# Side-chain recognition between a minibinder and a JAB domain protein

The target was a JAB domain-containing protein from Paenibacillus: MTTKAVFLLPDNRKFKLSDTVLKKMFSFAQDLNKSPESGGIMLGRILCWEDHIIVDQVSEPLSSDIQSRRRFIRKSVGHQEFFNRHWKLSQGRCFYLGEWHTHPEKQPVPSSVDLREWRKLICKSVQQQEQLFFVIVGTQELVVYMGDATIKEIIKLGSYQRNSIEIVN

The starting design was a minibinder of 70 residues: GKQERIEIFRKKSTRSFKIWLSFLLANLWLAGLITDEEEFKALKSIIDNDNDDEELNRVFEIFMGKIYAQ

In silico complex, binder last:
Amino acid sequence: MTTKAVFLLPDNRKFKLSDTVLKKMFSFAQDLNKSPESGGIMLGRILCWEDHIIVDQVSEPLSSDIQSRRRFIRKSVGHQEFFNRHWKLSQGRCFYLGEWHTHPEKQPVPSSVDLREWRKLICKSVQQQEQLFFVIVGTQELVVYMGDATIKEIIKLGSYQRNSIEIVN
Amino acid sequence: GKQERIEIFRKKSTRSFKIWLSFLLANLWLAGLITDEEEFKALKSIIDNDNDDEELNRVFEIFMGKIYAQ
Repeated sequence: MTTKAVFLLPDNRKFKLSDTVLKKMFSFAQDLNKSPESGGIMLGRILCWEDHIIVDQVSEPLSSDIQSRRRFIRKSVGHQEFFNRHWKLSQGRCFYLGEWHTHPEKQPVPSSVDLREWRKLICKSVQQQEQLFFVIVGTQELVVYMGDATIKEIIKLGSYQRNSIEIVN
Repeated sequence: GKQERIEIFRKKSTRSFKIWLSFLLANLWLAGLITDEEEFKALKSIIDNDNDDEELNRVFEIFMGKIYAQ
């Protein structure tokens, strides 16, 4: 078992955070008292035969975003440019999969604001994705959620311990 | 290539193909290749409600046409 950043969806498809993405997400962990809340969007692939989902890229906080110790407000312009670039480079094979952000606690839980914003995303009148994914990165673990637009529910998929990569081999 | 991608999508189960088309439609909107809300809603309605492989394949061809035109 070389990686534990694989999460099982209710229909047995798999959702995976690549090693590059794991390293980048945890590099923004709020390890210091002054560390700001950070975040971005997640992009990746849907594998051809199994429809497994792999997150390959995440955007990072941009100067236009609003960041404080306990608040991250992503502004669309730069993150849209990030999506457009990867979409073009992949010739249309790169998918928007959702968003990620950090929390200062060791084992993060979504706030009421987080849940409200996630529900807005899965309930938008022009929302087309059946599923969106949300990751909260704490100082000792990250936690992955799936929003299902059909049933309008947020489902916790699981957590990943920050140091487990180093001991899996 | 383009023909390989079309063949792969054609071999998916109807449910799996609809899921993929939904993701692709959202990406076309996000990329600015579909900007008309009525077009978007019409395509979404077909993906959600139609199980006819020919109709879903027509939607797929529309999407590929938009991608290849850029």

The site on the target combined a helix bearing Gln80, Phe83 and Trp87 with strands bearing Ile46, Phe95, Tyr96 and Leu97. Around this largely aromatic and aliphatic surface lay target loops containing Cys48 and Trp49, Gln91 to Cys94, and the mostly polar stretch from Val126 to Glu130.

All structures and outcomes described here were computed rather than measured. Each mutant was made from, and compared with, the best design up to that point, called the baseline. Substitutions always refer to the binder.

## The binder's second and third helices

For the Trp20Val mutant, binding was expected to be weaker than that of the starting design. The substitution replaced a large indole in the second helix with a small, branched side chain that suits helices poorly. Neither design could be placed reliably on the target, so the decline could not be traced to a contact.

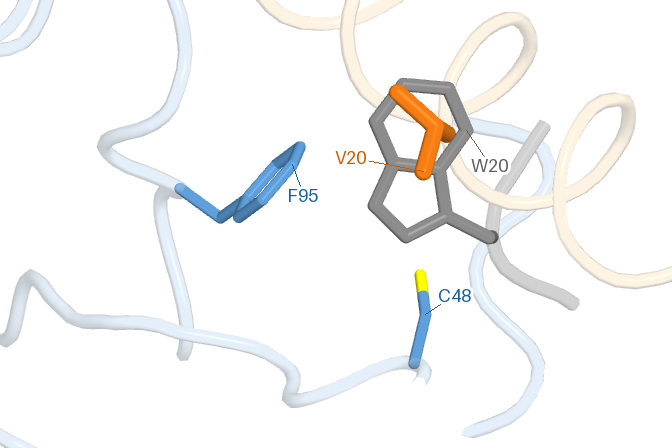
Trp20Val is shown with target Cys48 and Phe95, with the old side chain in gray, the new one in orange and target residues in blue. Only one of the repeated predictions is pictured each time, with dashes for its possible hydrogen bonds; only those that persist from model to model count as bonds in the text.

Carrying Ala26Thr, the binder was predicted to be impaired in binding. Threonine branches close to the backbone and may have been less comfortable than alanine in the second helix, but the binding geometry remained uncertain and offered no explanation.

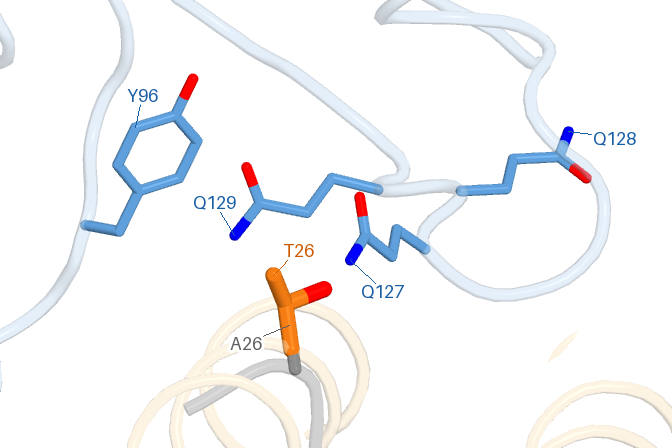
Ala26Thr is shown with target Tyr96, Gln127, Gln128 and Gln129.

Lys44Leu left the modelled hold on the target looser. It exchanged a positive charge on the third helix for a hydrophobic group, again without yielding a dependable picture of the complex. The starting design remained the baseline.

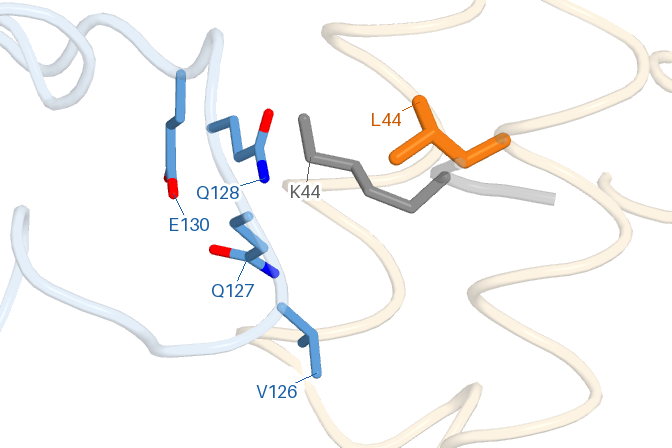
Lys44Leu is shown with target Val126, Gln127, Gln128 and Glu130.

In the Leu28Ala mutant, the predicted interaction was greatly strengthened. The binder now adopted a well-defined position, with Ala28 of its second helix resting against target Trp87. A plausible inference is that leucine had been too bulky to let the helix approach the indole, whereas a methyl group allowed it to settle. This mutant became the baseline.

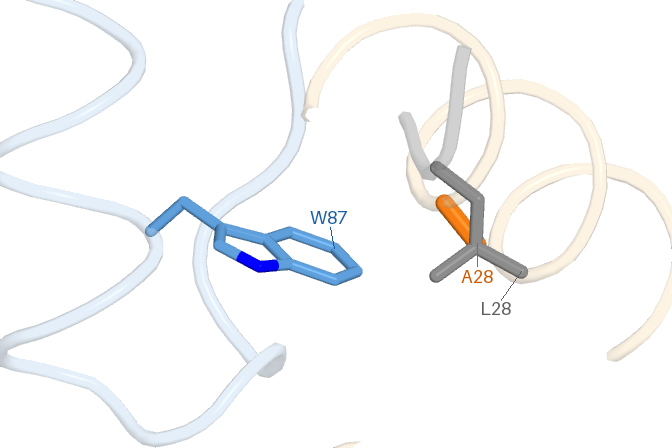
Leu28Ala is shown with target Trp87.

## The rim at target Glu130 and the aromatic surface

For the mutant combining Lys2Arg, Phe17Lys and Ser22Arg, binding was expected to be stronger than the baseline's. Binder Ser22 had only grazed target Glu130, whereas arginine lay against it and formed a salt bridge. Binder positions 2 and 17 had no consistent partner before or after.

Elsewhere, binder Arg5 gained a hydrogen bond to the backbone of target Gln91 and settled against target Arg93 despite their like charges. Binder Ser16 and Leu24 lost their respective contacts with target Cys48 and Trp87. No single substitution could be credited, and all three were carried forward.

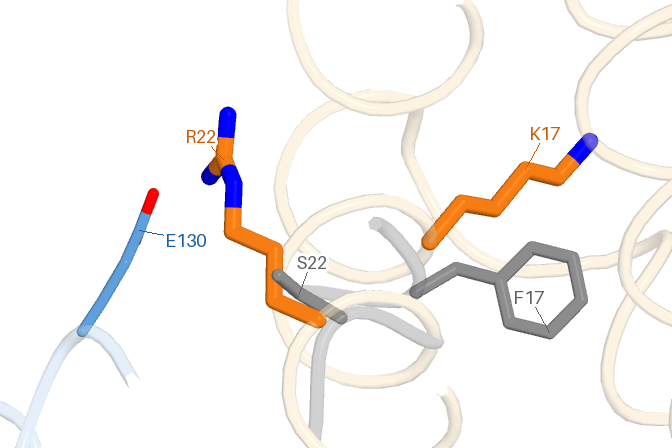
Ser22Arg and Phe17Lys are shown with target Glu130.

Carrying Arg22Tyr, the binder was essentially unchanged in predicted binding. Tyrosine still leaned on target Glu130 but could not form the salt bridge. Meanwhile, binder Lys12 paired with target Asp51, binder Asp48 was no longer near the like charge of Glu130, and binder Ile8 lost touch with target Cys48. Either these shifts balanced out or the original bridge contributed little. The baseline kept Arg22.

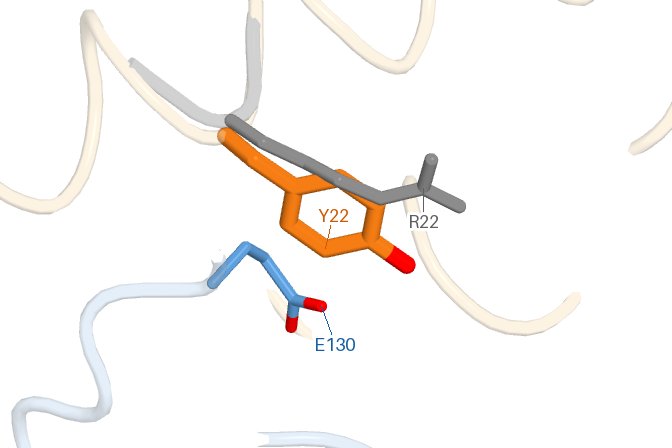
Arg22Tyr is shown with target Glu130.

Together, Arg22Ser, Leu24Tyr and Asp48His left the modelled hold far looser. Ser22 gave up the contact with target Glu130, and His48 removed a negative charge from its vicinity. Binder Leu24 had rested on target Phe95; tyrosine instead met target Phe83 and Trp87 and hydrogen-bonded to Asn84. On the binder's first helix, Ile8 parted from target Cys48 and Trp49, and binder Lys11 from Trp49. This suggested a shift in how the binder sat, though the cause could not be assigned to one substitution.

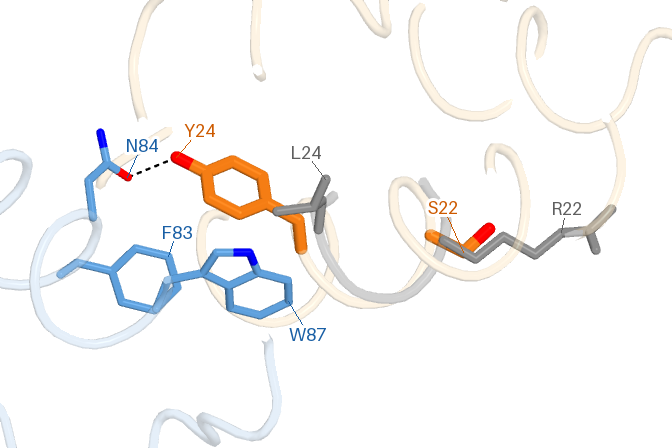
Leu24Tyr and Arg22Ser are shown with target Phe83, Asn84 and Trp87, with the old binder superimposed on the new pose.

## Hydrophobic contacts around the site

In the Leu30Ile mutant, the computed interaction was preserved. Both isomers fitted against target Phe83 and Tyr96, and the hydrogen bond to target Gln80 persisted, as befits a bond made by the binder's backbone. The salt bridge from binder Arg22 to target Glu130 disappeared, while one from binder Lys12 to target Asp51 appeared. Leucine was retained.

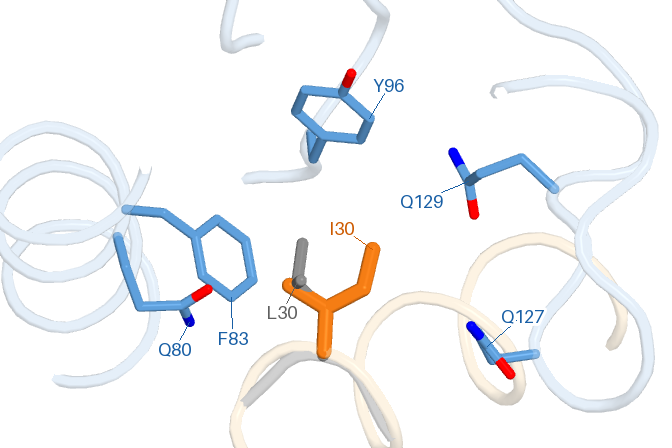
Leu30Ile is shown with target Gln80, Phe83, Tyr96, Gln127 and Gln129.

For the Ile8Leu mutant, binding was expected to be on par with the baseline's. Either side chain reached from the first helix to target Cys48 and Trp49, which suggested that this loop accepted an aliphatic partner regardless of where it branched. The substitution was not adopted.

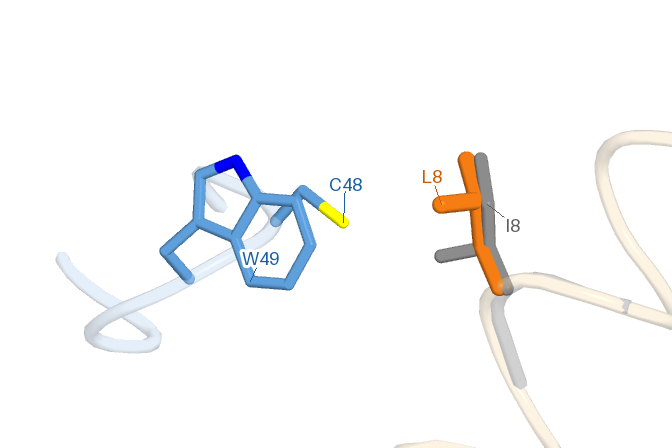
Ile8Leu is shown with target Cys48 and Trp49.

With Tyr68Phe, the binder was about unchanged in predicted binding. The ring on its fourth helix still lay against target Gln91, so the hydroxyl appeared dispensable. Binder Ile8 lost its contact with target Cys48 at no evident cost, and the baseline stood.

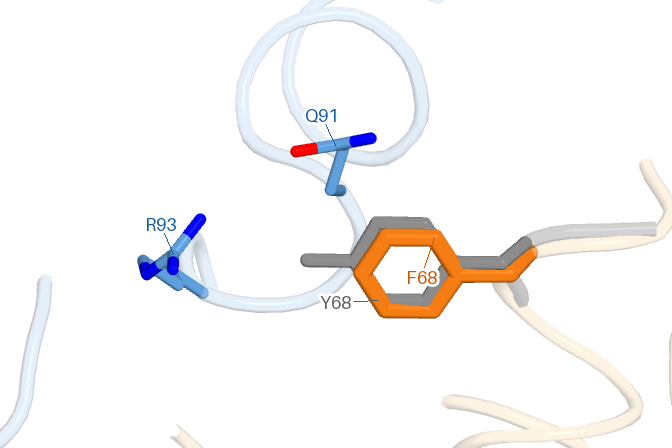
Tyr68Phe is shown with target Gln91 and Arg93.

## The centre of the site and its margins

Ile19Gln, Asn27Trp and Lys44Asn together left the predicted hold far looser. In the baseline, binder Ile19 had rested on target Arg13, and binder Lys44 had just brushed target Gln128. Binder Asn27 had nestled among target Phe83, Trp87 and Phe95, hydrogen-bonding to Gln129 and the backbone of Tyr96. The mutant could no longer be positioned with confidence. Crowding by tryptophan was a plausible cause, but the other substitutions could have contributed.

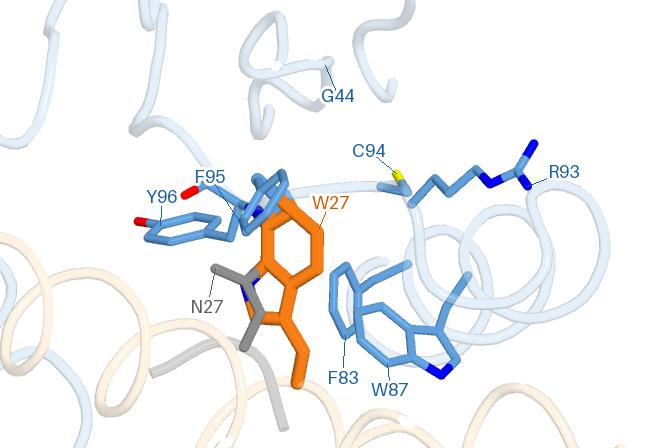
Asn27Trp is shown with target residues including Phe83, Trp87, Phe95 and Tyr96.

In the mutant bearing Arg2Ile, Glu37Lys and Leu43Phe, the modelled interaction was preserved. Binder positions 2 and 43 still made no lasting contact. Lys37 lay more fully against target Val126 than glutamate had, presumably through its longer hydrocarbon stem, and binder Ile67 reached target Gly92. These additions brought no clear benefit, and the substitutions were not kept.

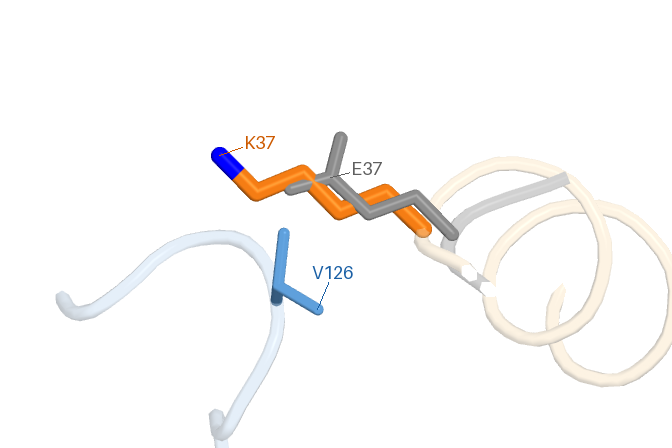
Glu37Lys is shown with target Val126.

For Arg22Ser alone, binding was expected to match the baseline's. Serine lost the salt bridge and only skimmed target Gln129 and Glu130. As with tyrosine, the implication was that this charge pair was dispensable. Position 22 by itself therefore seemed to explain neither the earlier gain nor the large loss in which it had taken part. Arg22 stayed in the baseline.

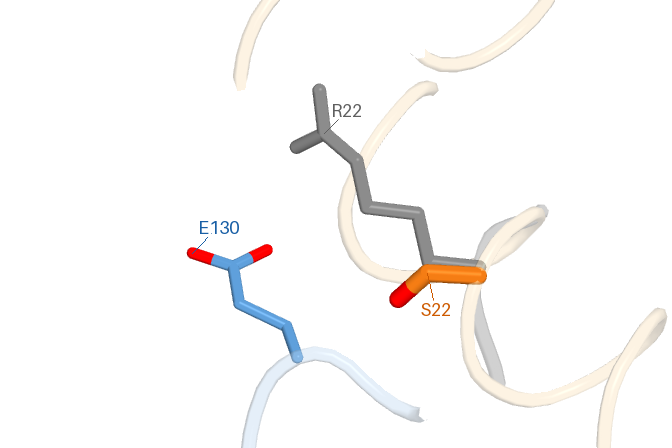
Arg22Ser is shown with target Glu130.

Carrying Ile8Met, Leu24Tyr and Asn27Trp, the binder was predicted to be severely impaired. Met8 kept the contacts with target Cys48 and Trp49, while Tyr24 stayed on target Phe95 and bonded to the backbone of Gly92. Trp27 remained among the target's aromatic rings but traded the hydrogen bonds to Tyr96 and Gln129 for one to the backbone of Cys94. Binder Ala31 also parted from target Phe83, and binder Tyr68 from target Gln91. Added bulk may have prevented close seating, although no substitution was isolated.

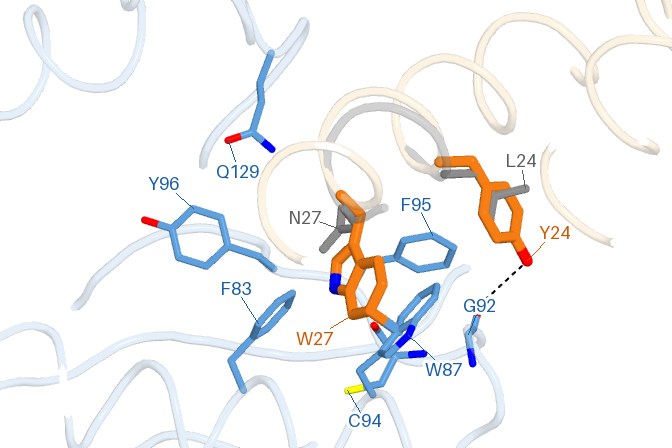
Asn27Trp and Leu24Tyr are shown with target residues including Phe83, Trp87, Gly92, Cys94 and Phe95.

In the Asn27Lys mutant, the computed interaction was greatly weakened. Lysine still touched target Trp87 and Phe95, and it both lay against Tyr96 and bonded to its backbone. It lost, however, the contact with target Phe83 and the hydrogen bond to Gln129. Here the loss belonged to position 27 alone. A compact, neutral amide able to donate and accept hydrogen bonds probably suited this enclosed setting better than a long, charged chain, a reading also consistent with both tryptophan mutants.

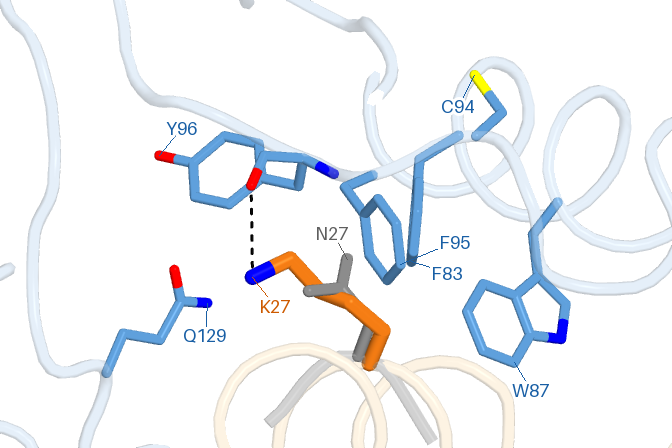
Asn27Lys is shown with target Phe83, Trp87, Cys94, Phe95, Tyr96 and Gln129.

## The target's strands and glutamine-rich loop

Phe23Met, Leu24Tyr and Ala26Glu left the modelled hold about as it was. Met23 retained contact with target Ile46 and Phe95 but not with Leu97 or Gln129. Tyr24 kept target Phe95, added Trp87 and bonded to the backbone of Gly92. Glu26 extended along target Gln127 to Gln129, where alanine had met only Gln129. Binder Arg5 also bonded to the Gly92 backbone, and binder Leu33 reached Trp87.

The mutant was not adopted, but it showed that Tyr24 could be accommodated in at least one combination. That residue's presence was thus not enough to explain the earlier large losses.

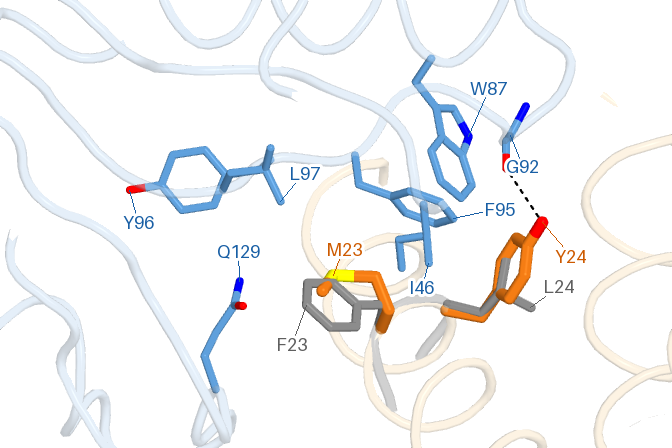
Phe23Met and Leu24Tyr are shown with target residues including Ile46, Trp87, Gly92, Phe95 and Leu97.

For the Ala26Leu mutant, binding was expected to be similar to the baseline's. Leucine touched target Gln127 as well as Gln129, and binder Arg5 and Leu33 again reached target Gly92 and Trp87, respectively. The loop apparently had room for a longer side chain without rewarding it, so alanine remained. Threonine's poorer result had come in the starting design and was not directly comparable.

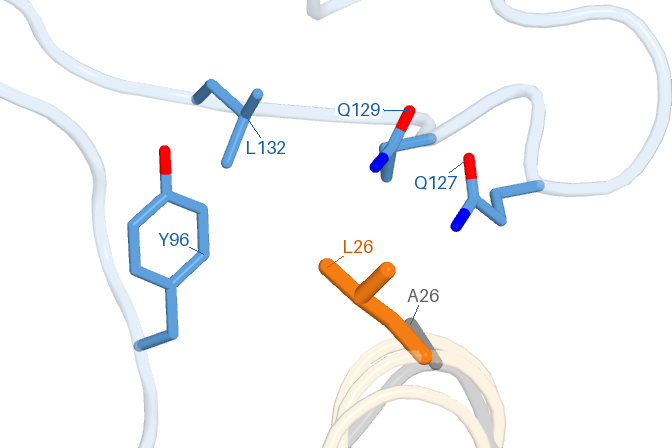
Ala26Leu is shown with target Tyr96, Gln127, Gln129 and Leu132.

Carrying Phe23Ala, the binder was about unchanged in predicted binding. The phenyl ring had spanned target Ile46, Phe95, Leu97 and Gln129, whereas alanine reached only Phe95. The contacts did not explain why removing so much hydrophobic surface cost so little. The baseline kept Phe23.

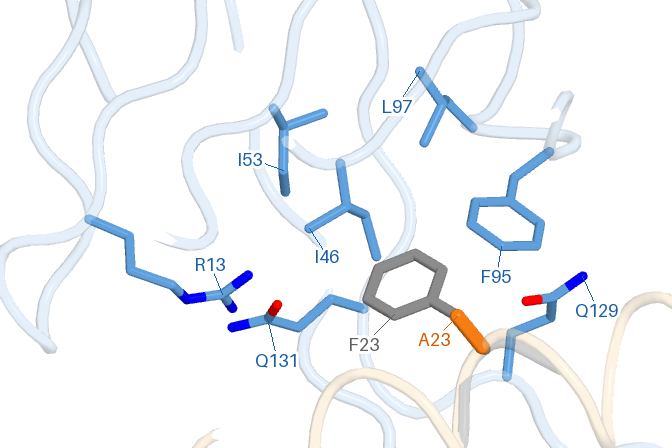
Phe23Ala is shown with target residues including Ile46, Phe95, Leu97 and Gln129.

## The interface as a whole

The best design carried Lys2Arg, Phe17Lys, Ser22Arg and Leu28Ala, and was predicted to bind far better than the starting design, with a confidently modelled interface.

Its sequence was: GRQERIEIFRKKSTRSKKIWLRFLLANAWLAGLITDEEEFKALKSIIDNDNDDEELNRVFEIFMGKIYAQ

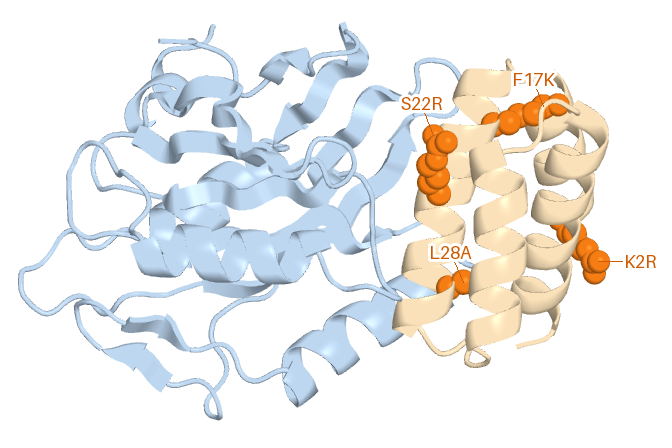
The final complex is shown with the target in pale blue, the binder in pale orange and side chains differing from the start as orange spheres.

The predictions favored a binder whose second helix sat closely against target Phe83, Trp87 and Phe95. The clearest preferences were a small side chain at binder position 28, facing Trp87, and a compact, neutral amide at position 27, bonding to target Gln129 and the Tyr96 backbone. Binder Ala31 shared this aromatic surface, while binder Trp20 lay on target Ile46 and Cys48 and bonded to Asp51, though neither was varied in this setting.

Around that centre, the predictions accepted leucine or isoleucine at binder positions 8 and 30, tyrosine or phenylalanine at 68, and side chains of quite different sizes at 22, 23 and 26. Neither the salt bridge to target Glu130 nor extra contact along that loop offered a clear advantage. They disfavored leucine's bulk at position 28, lysine at 27 and, on the evidence of combined substitutions only, tryptophan at 27 or changes that drew the first helix away from target Trp49.